Binder substitutions against an Ustilaginaceae embryo-specific protein

The target is the embryo-specific protein from Ustilaginaceae.

Target sequence: MVNRFAPVDSIHQALHAYHVVADERGEIVSSVHYCSCSATGEHFQCLIYDSDRADAKLIGVEYMIPEEVFLGLPEEEKRFWHSHVYEVMSGSLVLIGLRAGAVAEAAASAVKGAEDAIKAVAGDGATGGAVPDAAELAALNRVKKLYGKAIHTWHPPTSAVPLGVPRLMMPSDPKHGGVPQEMIQDRDERYGVNTERKKQQRHQKLSDSYVPNSAADQYIHSVKTLQFTAEERQVRPA

Starting binder sequence: SDDEDLAKDVIILMRVLIAALEKSKNPENMEILIRFLIMIISSTGDADPEIKYLRKKARRAIREARKR

A model of the two together, with the target as the first chain:
Amino acid sequence: MVNRFAPVDSIHQALHAYHVVADERGEIVSSVHYCSCSATGEHFQCLIYDSDRADAKLIGVEYMIPEEVFLGLPEEEKRFWHSHVYEVMSGSLVLIGLRAGAVAEAAASAVKGAEDAIKAVAGDGATGGAVPDAAELAALNRVKKLYGKAIHTWHPPTSAVPLGVPRLMMPSDPKHGGVPQEMIQDRDERYGVNTERKKQQRHQKLSDSYVPNSAADQYIHSVKTLQFTAEERQVRPA
Amino acid sequence: SDDEDLAKDVIILMRVLIAALEKSKNPENMEILIRFLIMIISSTGDADPEIKYLRKKARRAIREARKR
């Protein structure tokens, strides 16, 4: 039997992240990323929504790739990409859901007791329960070493969905003040998390020795960066 | 320690998922299990001897499942 929804059904985790418009350091939004790992395990791909509510609007996409793939990119392509070390180590990137229900059901059909064992470790993402710290740390230890290219196809603060042009988006960065405290408080209240506790825990449990390749994150140190625009173009004849 | 606790949770998860994949006869369930195991393999390393063993066992189970 062919599962026509297999790409969507393969989404297994939800993350909350703060995104900044690449060329407008004061334009920061909350976003929720619904991510799946590729069939080969080499990269992650995410649908980005403005919330985790049933009526959330789709606002963008992201691919995340490992360092060895990033290093092989053309130099001009690298300018679109960012690292994740600061997001992870600061506590600003959090898992808010893990879709263990489908995995638990699939496992339970073959092995008695599998559902309870999986829920004890990975949590019950289907009910919106808290993600266990161990599951979050394991996932973020991987994400910490990945490079992302994030495009918001719509940017609601400027134009209502589905109006406007796409925007290249970047994570918040430590050099430019990070995430405003009121946004952190709103997120923590919304999802029942403690950002400061996560920051302390990640510094205790994850190595902070990984230094991102300097070709990424150029938006942090440069007064110029890439951004999308719409241009009138001559339509080429057949 | 906290590293040991994380490893214990991963080990439990891998053992259950590998067993489920080996016994599963439903192609849709097999694909769900395969993708989740691939995610775990990509998120782990070989520092813990039991996880190293389970990574090898998981890869074998995936290979055998795809032959079915």

All structures and outcomes here are model predictions, and none has been tested by experiment.

Trial 1. After the binder substitutions L6→V and L33→Y, does predicted binding to the target go down? Result: Yes, it goes down. One leucine shrinks in helix 1 and another becomes a bulky aromatic in helix 2. Neither design has a reliable placement on the target, so contacts cannot explain the decline. The starting design remains the incumbent, the best design so far.

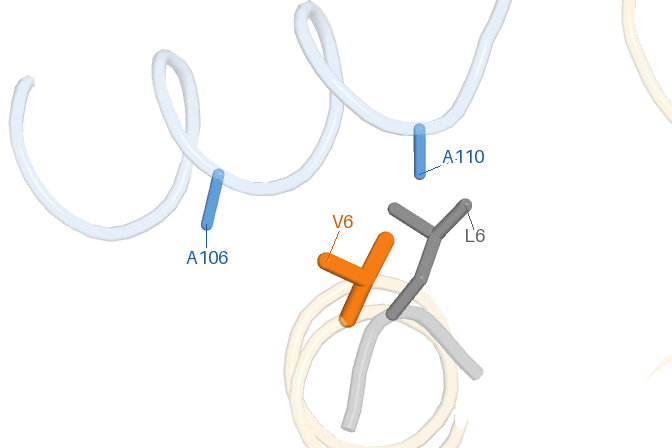
L6→V with target A106 and A110, showing the old side chain in gray, the new one in orange and target residues in blue. Each close-up shows one of several predicted models, with close polar atoms joined by dashes; the text follows the consensus of the predictions, so the two can differ.

Trial 2. Would the binder be expected to bind better or worse after N29→H? Result: Neither, it should be similar. This helix 2 position trades an amide for an imidazole ring, both polar and able to hydrogen-bond. The binding geometry stays uncertain, and the substitution is not kept.

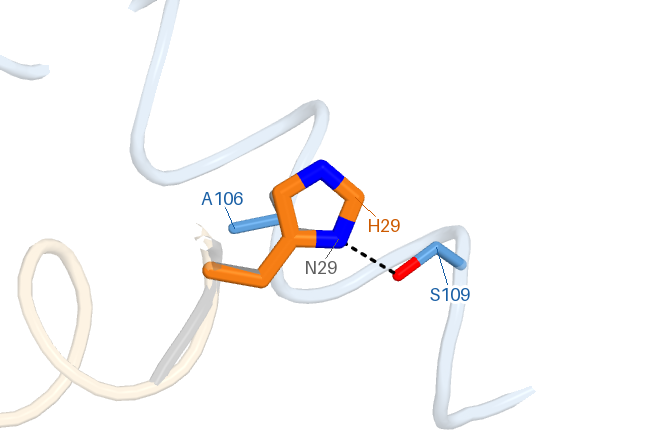
N29→H with target A106 and S109.

Trial 3. Is the design predicted to be a worse binder than the incumbent after D2→K? Result: No, it is predicted to bind far better. The binder now takes a well-defined position, with K2, at the start of helix 1, hydrogen-bonding to the backbone of target H203 and resting against target Q204, K205 and L206. None of these is acidic, so the gain may owe as much to removing aspartate as to adding a positive charge. This design becomes the incumbent.

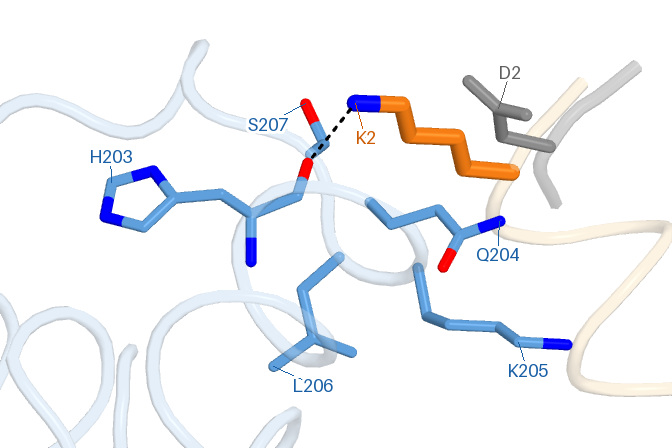
D2→K with target H203, Q204, K205, L206 and S207.

Trial 4. After D9→E, does modelled binding drop? Result: No, it stays about level. Both acids, in helix 1, lie against target V121. The longer glutamate also forms a salt bridge with target K205, and binder R35 gains contact with target L98. The cost of taking charged groups out of water may cancel the benefit. The incumbent keeps D9.

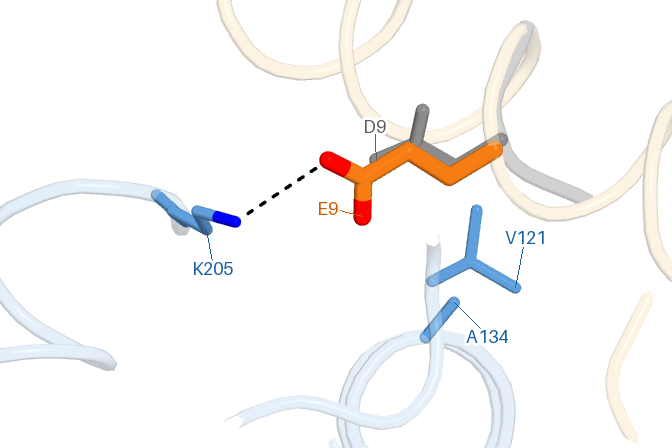
D9→E with target V121, A134 and K205.

Trial 5. Would predicted binding be better or worse after V10→L and S24→L? Result: Far worse. In the incumbent, V10 in helix 1 only grazes target A134 and A138, and S24 in the loop brushes target A110. With both leucines, the binder has no dependable placement. A light contact may leave little room for a larger side chain, though neither substitution can be blamed alone. Both are dropped.

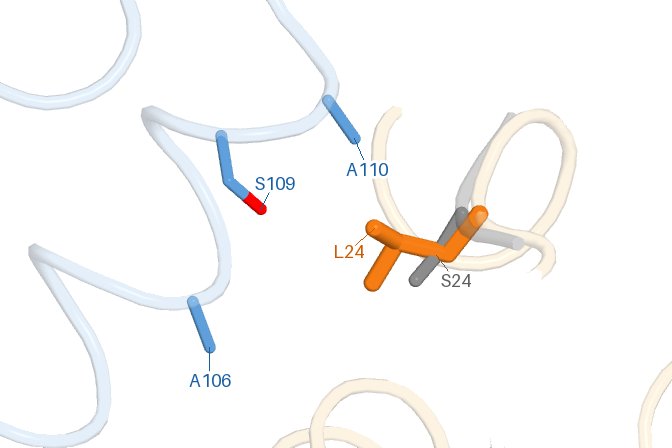
S24→L with target A106, S109 and A110.

Trial 6. With N29→H and S42→H, is the design a worse predicted binder than the incumbent? Result: No, it is predicted to bind better. In helix 2, H29 keeps asparagine's contact with target A106 and hydrogen bond to target S109. Binder H42 keeps serine's contact with target H12 and backbone hydrogen bond to target R142, and also reaches target C37, while binder M39 loses target Q13. Since N29→H alone changes little in trial 2, the added packing at 42 is the likelier cause, although that test uses an earlier design. Both substitutions are carried forward.

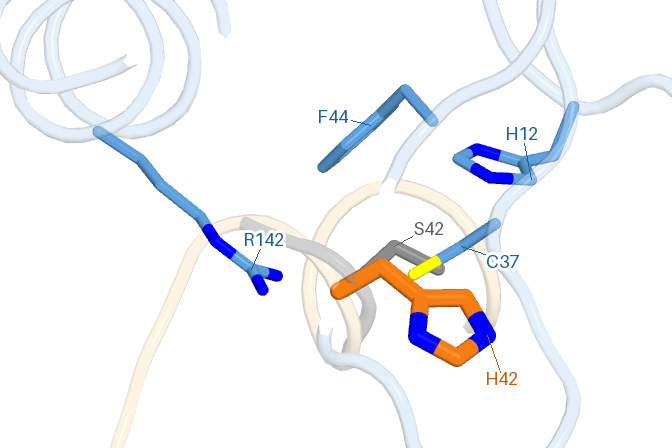
S42→H with target H12, C37, F44 and R142.

Trial 7. After D9→H and F36→H, does computed binding go down? Result: Yes, it falls sharply. Beforehand, D9 in helix 1 meets target V121, and F36 in helix 2 sits among target V103, V131, P132 and A135. Afterward, the complex is poorly defined. A polar imidazole plausibly suits that hydrophobic patch less than a phenyl ring does, but losing the acid at 9 may also matter. The incumbent stands.

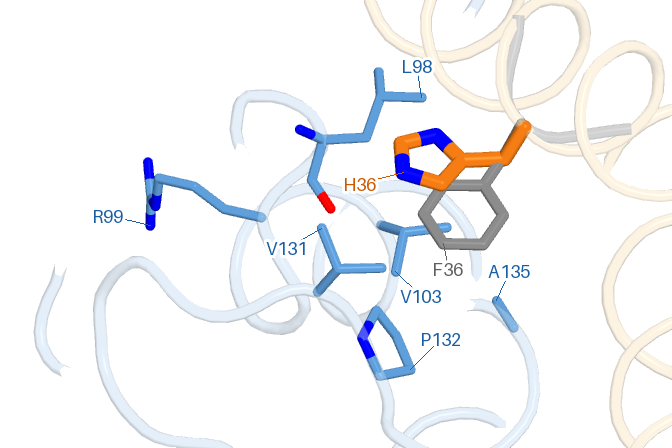
F36→H with target L98, V103, V131, P132 and A135.

Trial 8. Would the binder be expected to bind better or worse after K2→P, I12→K and M39→L? Result: Neither, it should be similar. In helix 1, proline gives up lysine's contacts with target H203 through L206 and meets target S207, while K12 lies on target V121 as isoleucine does. In helix 2, L39 keeps target L95 and adds target Q13. Binder R35 loses a hydrogen bond to the backbone of target I11. Either K2's contacts are dispensable or gains offset losses. The incumbent is unchanged.

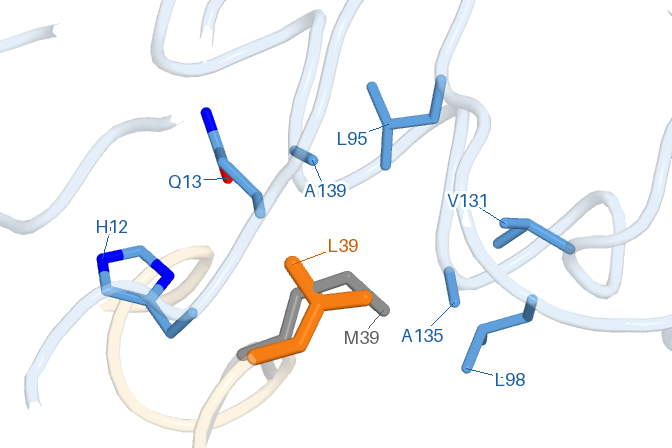
M39→L with target Q13, L95, L98 and their neighbours.

Trial 9. Is the design a worse predicted binder than the incumbent after D3→Y? Result: Yes, it is predicted to bind far worse. D3 in helix 1 makes only glancing contact with target N141, and tyrosine finds no consistent partner. These contacts do not explain so large a loss. Aspartate near the start of a helix often stabilizes it, which may be its role here. D3 stays.

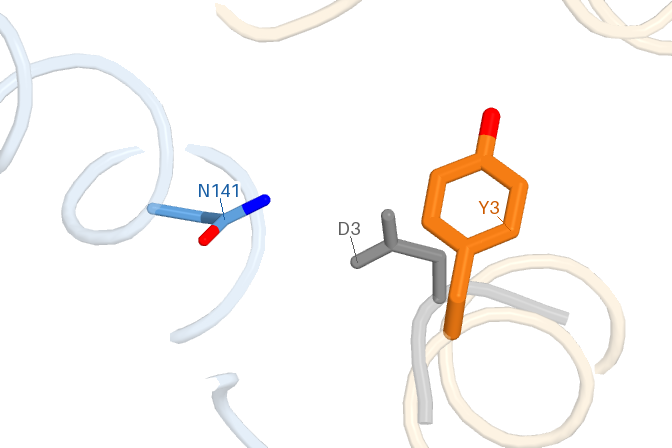
D3→Y with target N141.

Trial 10. After L6→A, does predicted binding weaken? Result: Yes, it weakens greatly. L6 in helix 1 rests against target L137, whereas the alanine variant cannot be placed with confidence. A lone methyl group probably cannot replace the hydrophobic packing between two leucines. The incumbent keeps L6.

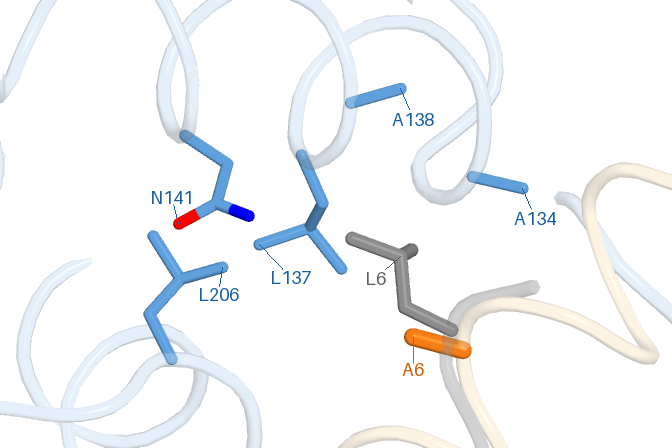
L6→A with target A134, L137, A138, N141 and L206.

Trial 11. Would modelled binding be better or worse after F36→Y and M39→L? Result: Better. In helix 2, Y36 keeps target V103 and P132, loses target V131 and A135, and adds a hydrogen bond to the backbone of target L98. Binder L39 keeps target L95 and gains target Q13. Tyrosine offers a hydroxyl on a largely nonpolar ring, and leucine is less flexible than methionine. Either could help, and neither is tested alone. Both join the incumbent.

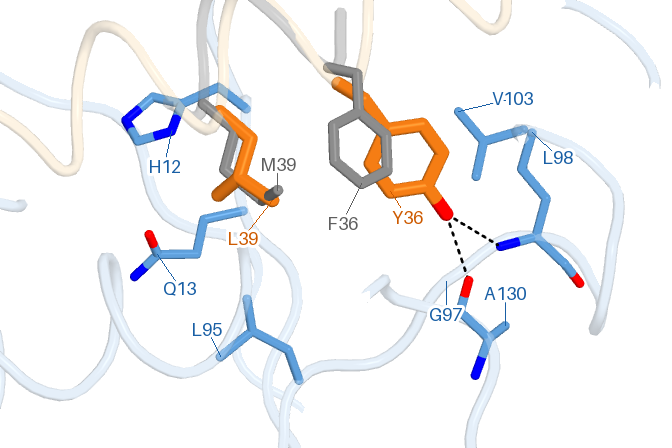
F36→Y and M39→L with target Q13, L95, L98, V103 and their neighbours.

Trial 12. Is the design expected to bind worse than the incumbent after K23→R? Result: Yes, it is expected to bind worse. At the end of helix 1, lysine and arginine both just skim target V111 and A110. The charge is conserved too, so the contacts offer no explanation. K23 stays.

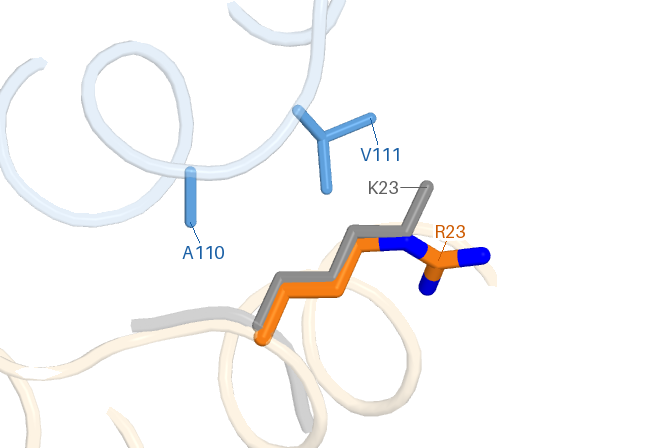
K23→R with target A110 and V111.

Trial 13. After V10→E, V16→G and L33→S, does computed binding go down? Result: Yes, by a large margin. In the incumbent's helix 1, V10 lightly meets target A134 and A138, and V16 lies against target A114 and I118. Its L33, in helix 2, covers target A106 and A107. The variant has no clear binding position. Stripping hydrophobic surface from both helices probably hurts, and glycine may also loosen helix 1, but the effects cannot be separated. All three are discarded.

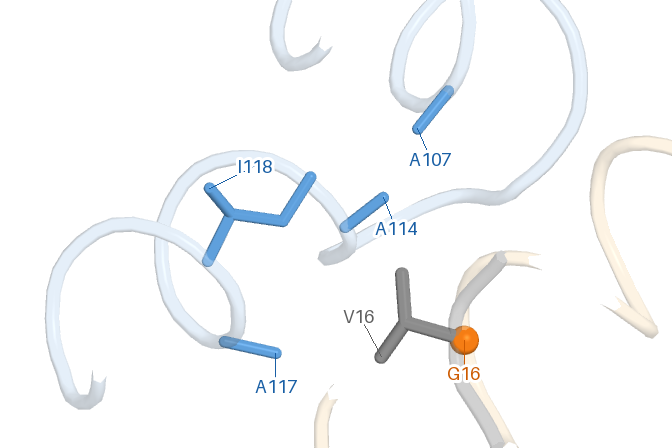
V16→G with target A107, A114, A117 and I118.

Trial 14. Would predicted binding be better or worse after I12→R, A19→E and Y36→R? Result: Much worse. In the incumbent, I12 and A19 of helix 1 meet target V121 and, faintly, V111, respectively. Its Y36 contacts target V103 and P132 and hydrogen-bonds to the target L98 backbone. The variant's placement is uncertain, perhaps because three new charges face nonpolar surface, though no single one is shown to be responsible. The incumbent stands.

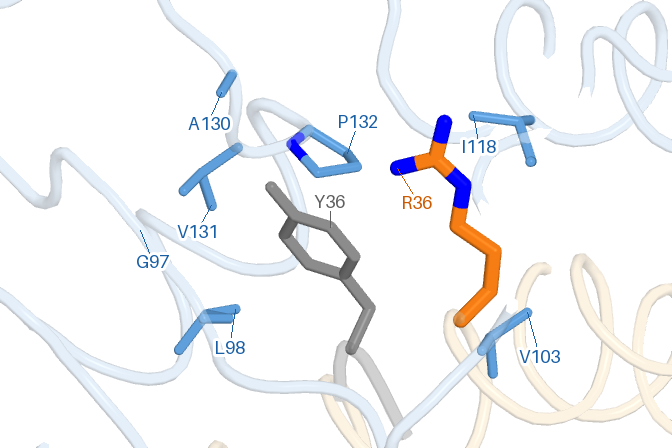
Y36→R with target L98, V103, V131, P132 and their neighbours.

Trial 15. With L6→V alone, is the design a worse predicted binder than the incumbent? Result: Yes, it is predicted to bind far worse. Leucine contacts target L137 and N141, while valine contacts target L137 and A138. Valine is shorter and, branching close to the backbone, less suited to a helix. Together with trial 10, this suggests that the position needs leucine's reach and shape. L6 is retained.

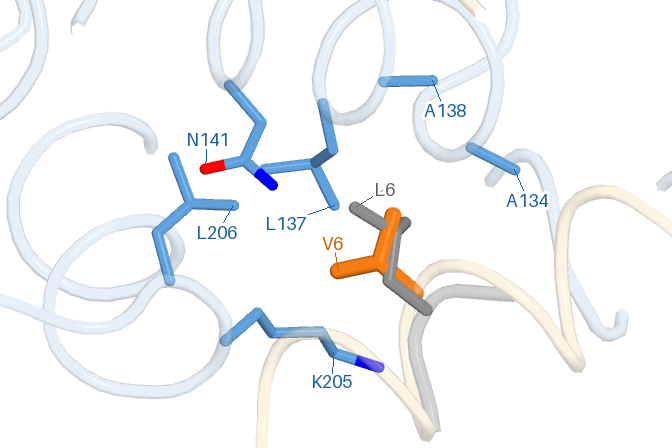
L6→V with target L137, A138, N141 and their neighbours.

Trial 16. After I12→K, S24→V and Y36→M, does modelled binding go down? Result: No, it goes up instead. Binder K12 still lies on target V121, presumably through its hydrocarbon stem, and V24 in the loop grazes target S109 as well as A110. Binder M36 trades the hydrogen bond to target L98 for packing against it and keeps target V103 and P132. Binder L13 gains target I118, while binder I32 loses target L98. Flexible methionine may fit this hydrophobic patch well, but the gain belongs to the three substitutions together. All are carried forward.

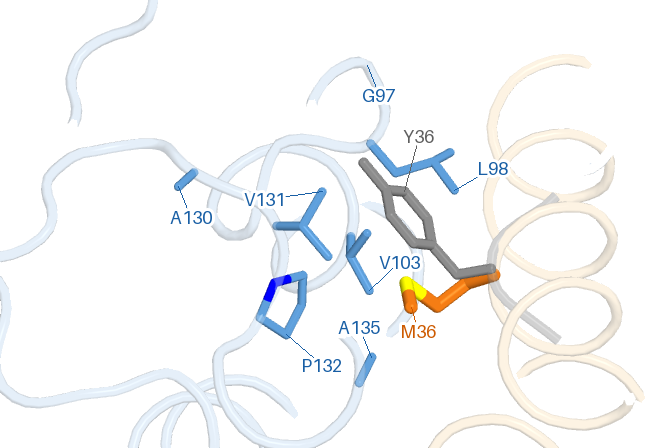
Y36→M with target L98, V103, P132 and their neighbours.

Trial 17. Would the binder be expected to bind better or worse after A20→V and S43→R? Result: Far worse, by prediction. A20 in helix 1 sits against target A107, and S43 in helix 2 against target A138 and A139. With the larger residues, no convincing complex emerges. Small side chains facing alanines let helices approach closely, so either substitution may push the partners apart. Neither is kept.

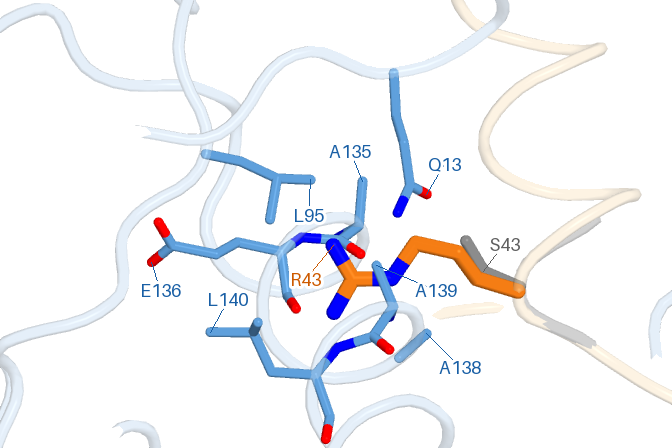
S43→R with target A135, E136, A138, A139 and their neighbours.

Trial 18. Is the design a worse predicted binder than the incumbent after I32→V and L39→Y? Result: Yes, it is predicted to bind worse. In helix 2, the shorter V32 keeps target V103 and A106 but loses target A102. Binder Y39 keeps target L95 but exchanges target Q13 and L98 for V131, A135 and A139. Binder L13 loses target A135, and binder D3 gains a hydrogen bond to target N141. Thinner packing at 32 or crowding by tyrosine could be the cause. The incumbent stands.

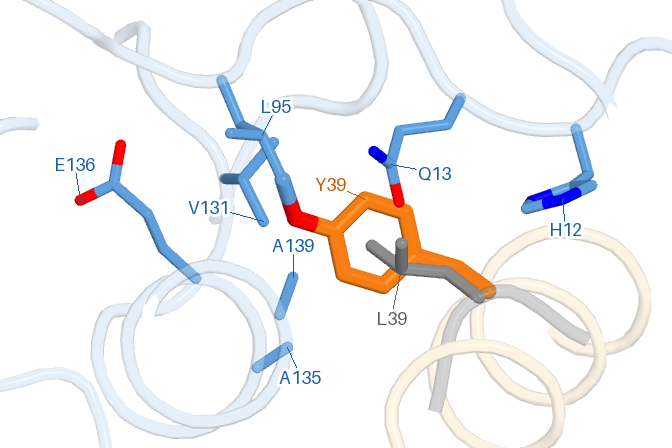
L39→Y with target Q13, L95, V131, A135 and A139.

The best design overall comes from trial 16 and is predicted to bind far better than the start. It carries D2→K, I12→K, S24→V, N29→H, F36→M, M39→L and S42→H.

Final binder sequence: SKDEDLAKDVIKLMRVLIAALEKVKNPEHMEILIRMLILIIHSTGDADPEIKYLRKKARRAIREARKR

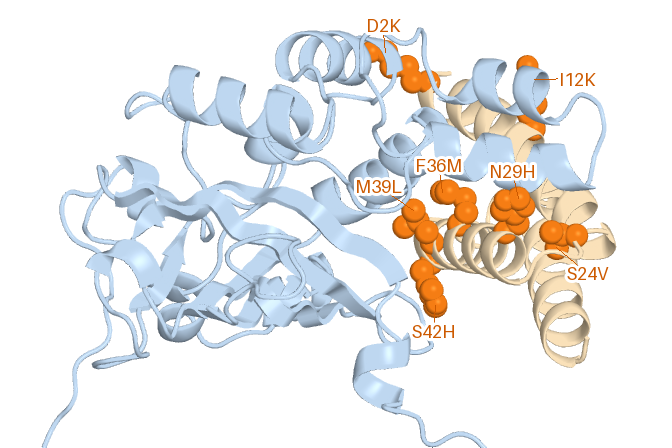
The whole final complex, with the target in pale blue, the binder in pale orange and side chains that differ from the start as orange spheres.

The predictions favor a largely hydrophobic face spanning both binder helices. In helix 1, L6 has the clearest support, against target L137, while binder V10, L13 and V16 cover target A114, I118, V121, A134 and A135. In helix 2, I32, L33, M36, L39 and I40 cover target L95, L98, A102, V103, A106, A107, P132 and A135. Binder position 36 accepts methionine, phenylalanine or tyrosine, and small residues appear preferable at 20 and 43.

Polar binder residues complete the modelled interface. K2 hydrogen-bonds to the target H203 backbone, D9 pairs with target K205, H29 hydrogen-bonds to target S109, and H42 meets target H12, C37 and R142. Lysine is tolerated at 12, beside target V121.

The predictions argue against aspartate at binder position 2, tyrosine at 3, shorter side chains at 6 and arginine at 23. Less certainly, because these substitutions come in groups, they disfavor added bulk at 10, 20, 39 or 43, reduced hydrophobic surface at 16, 32 or 33, and histidine or arginine at 36.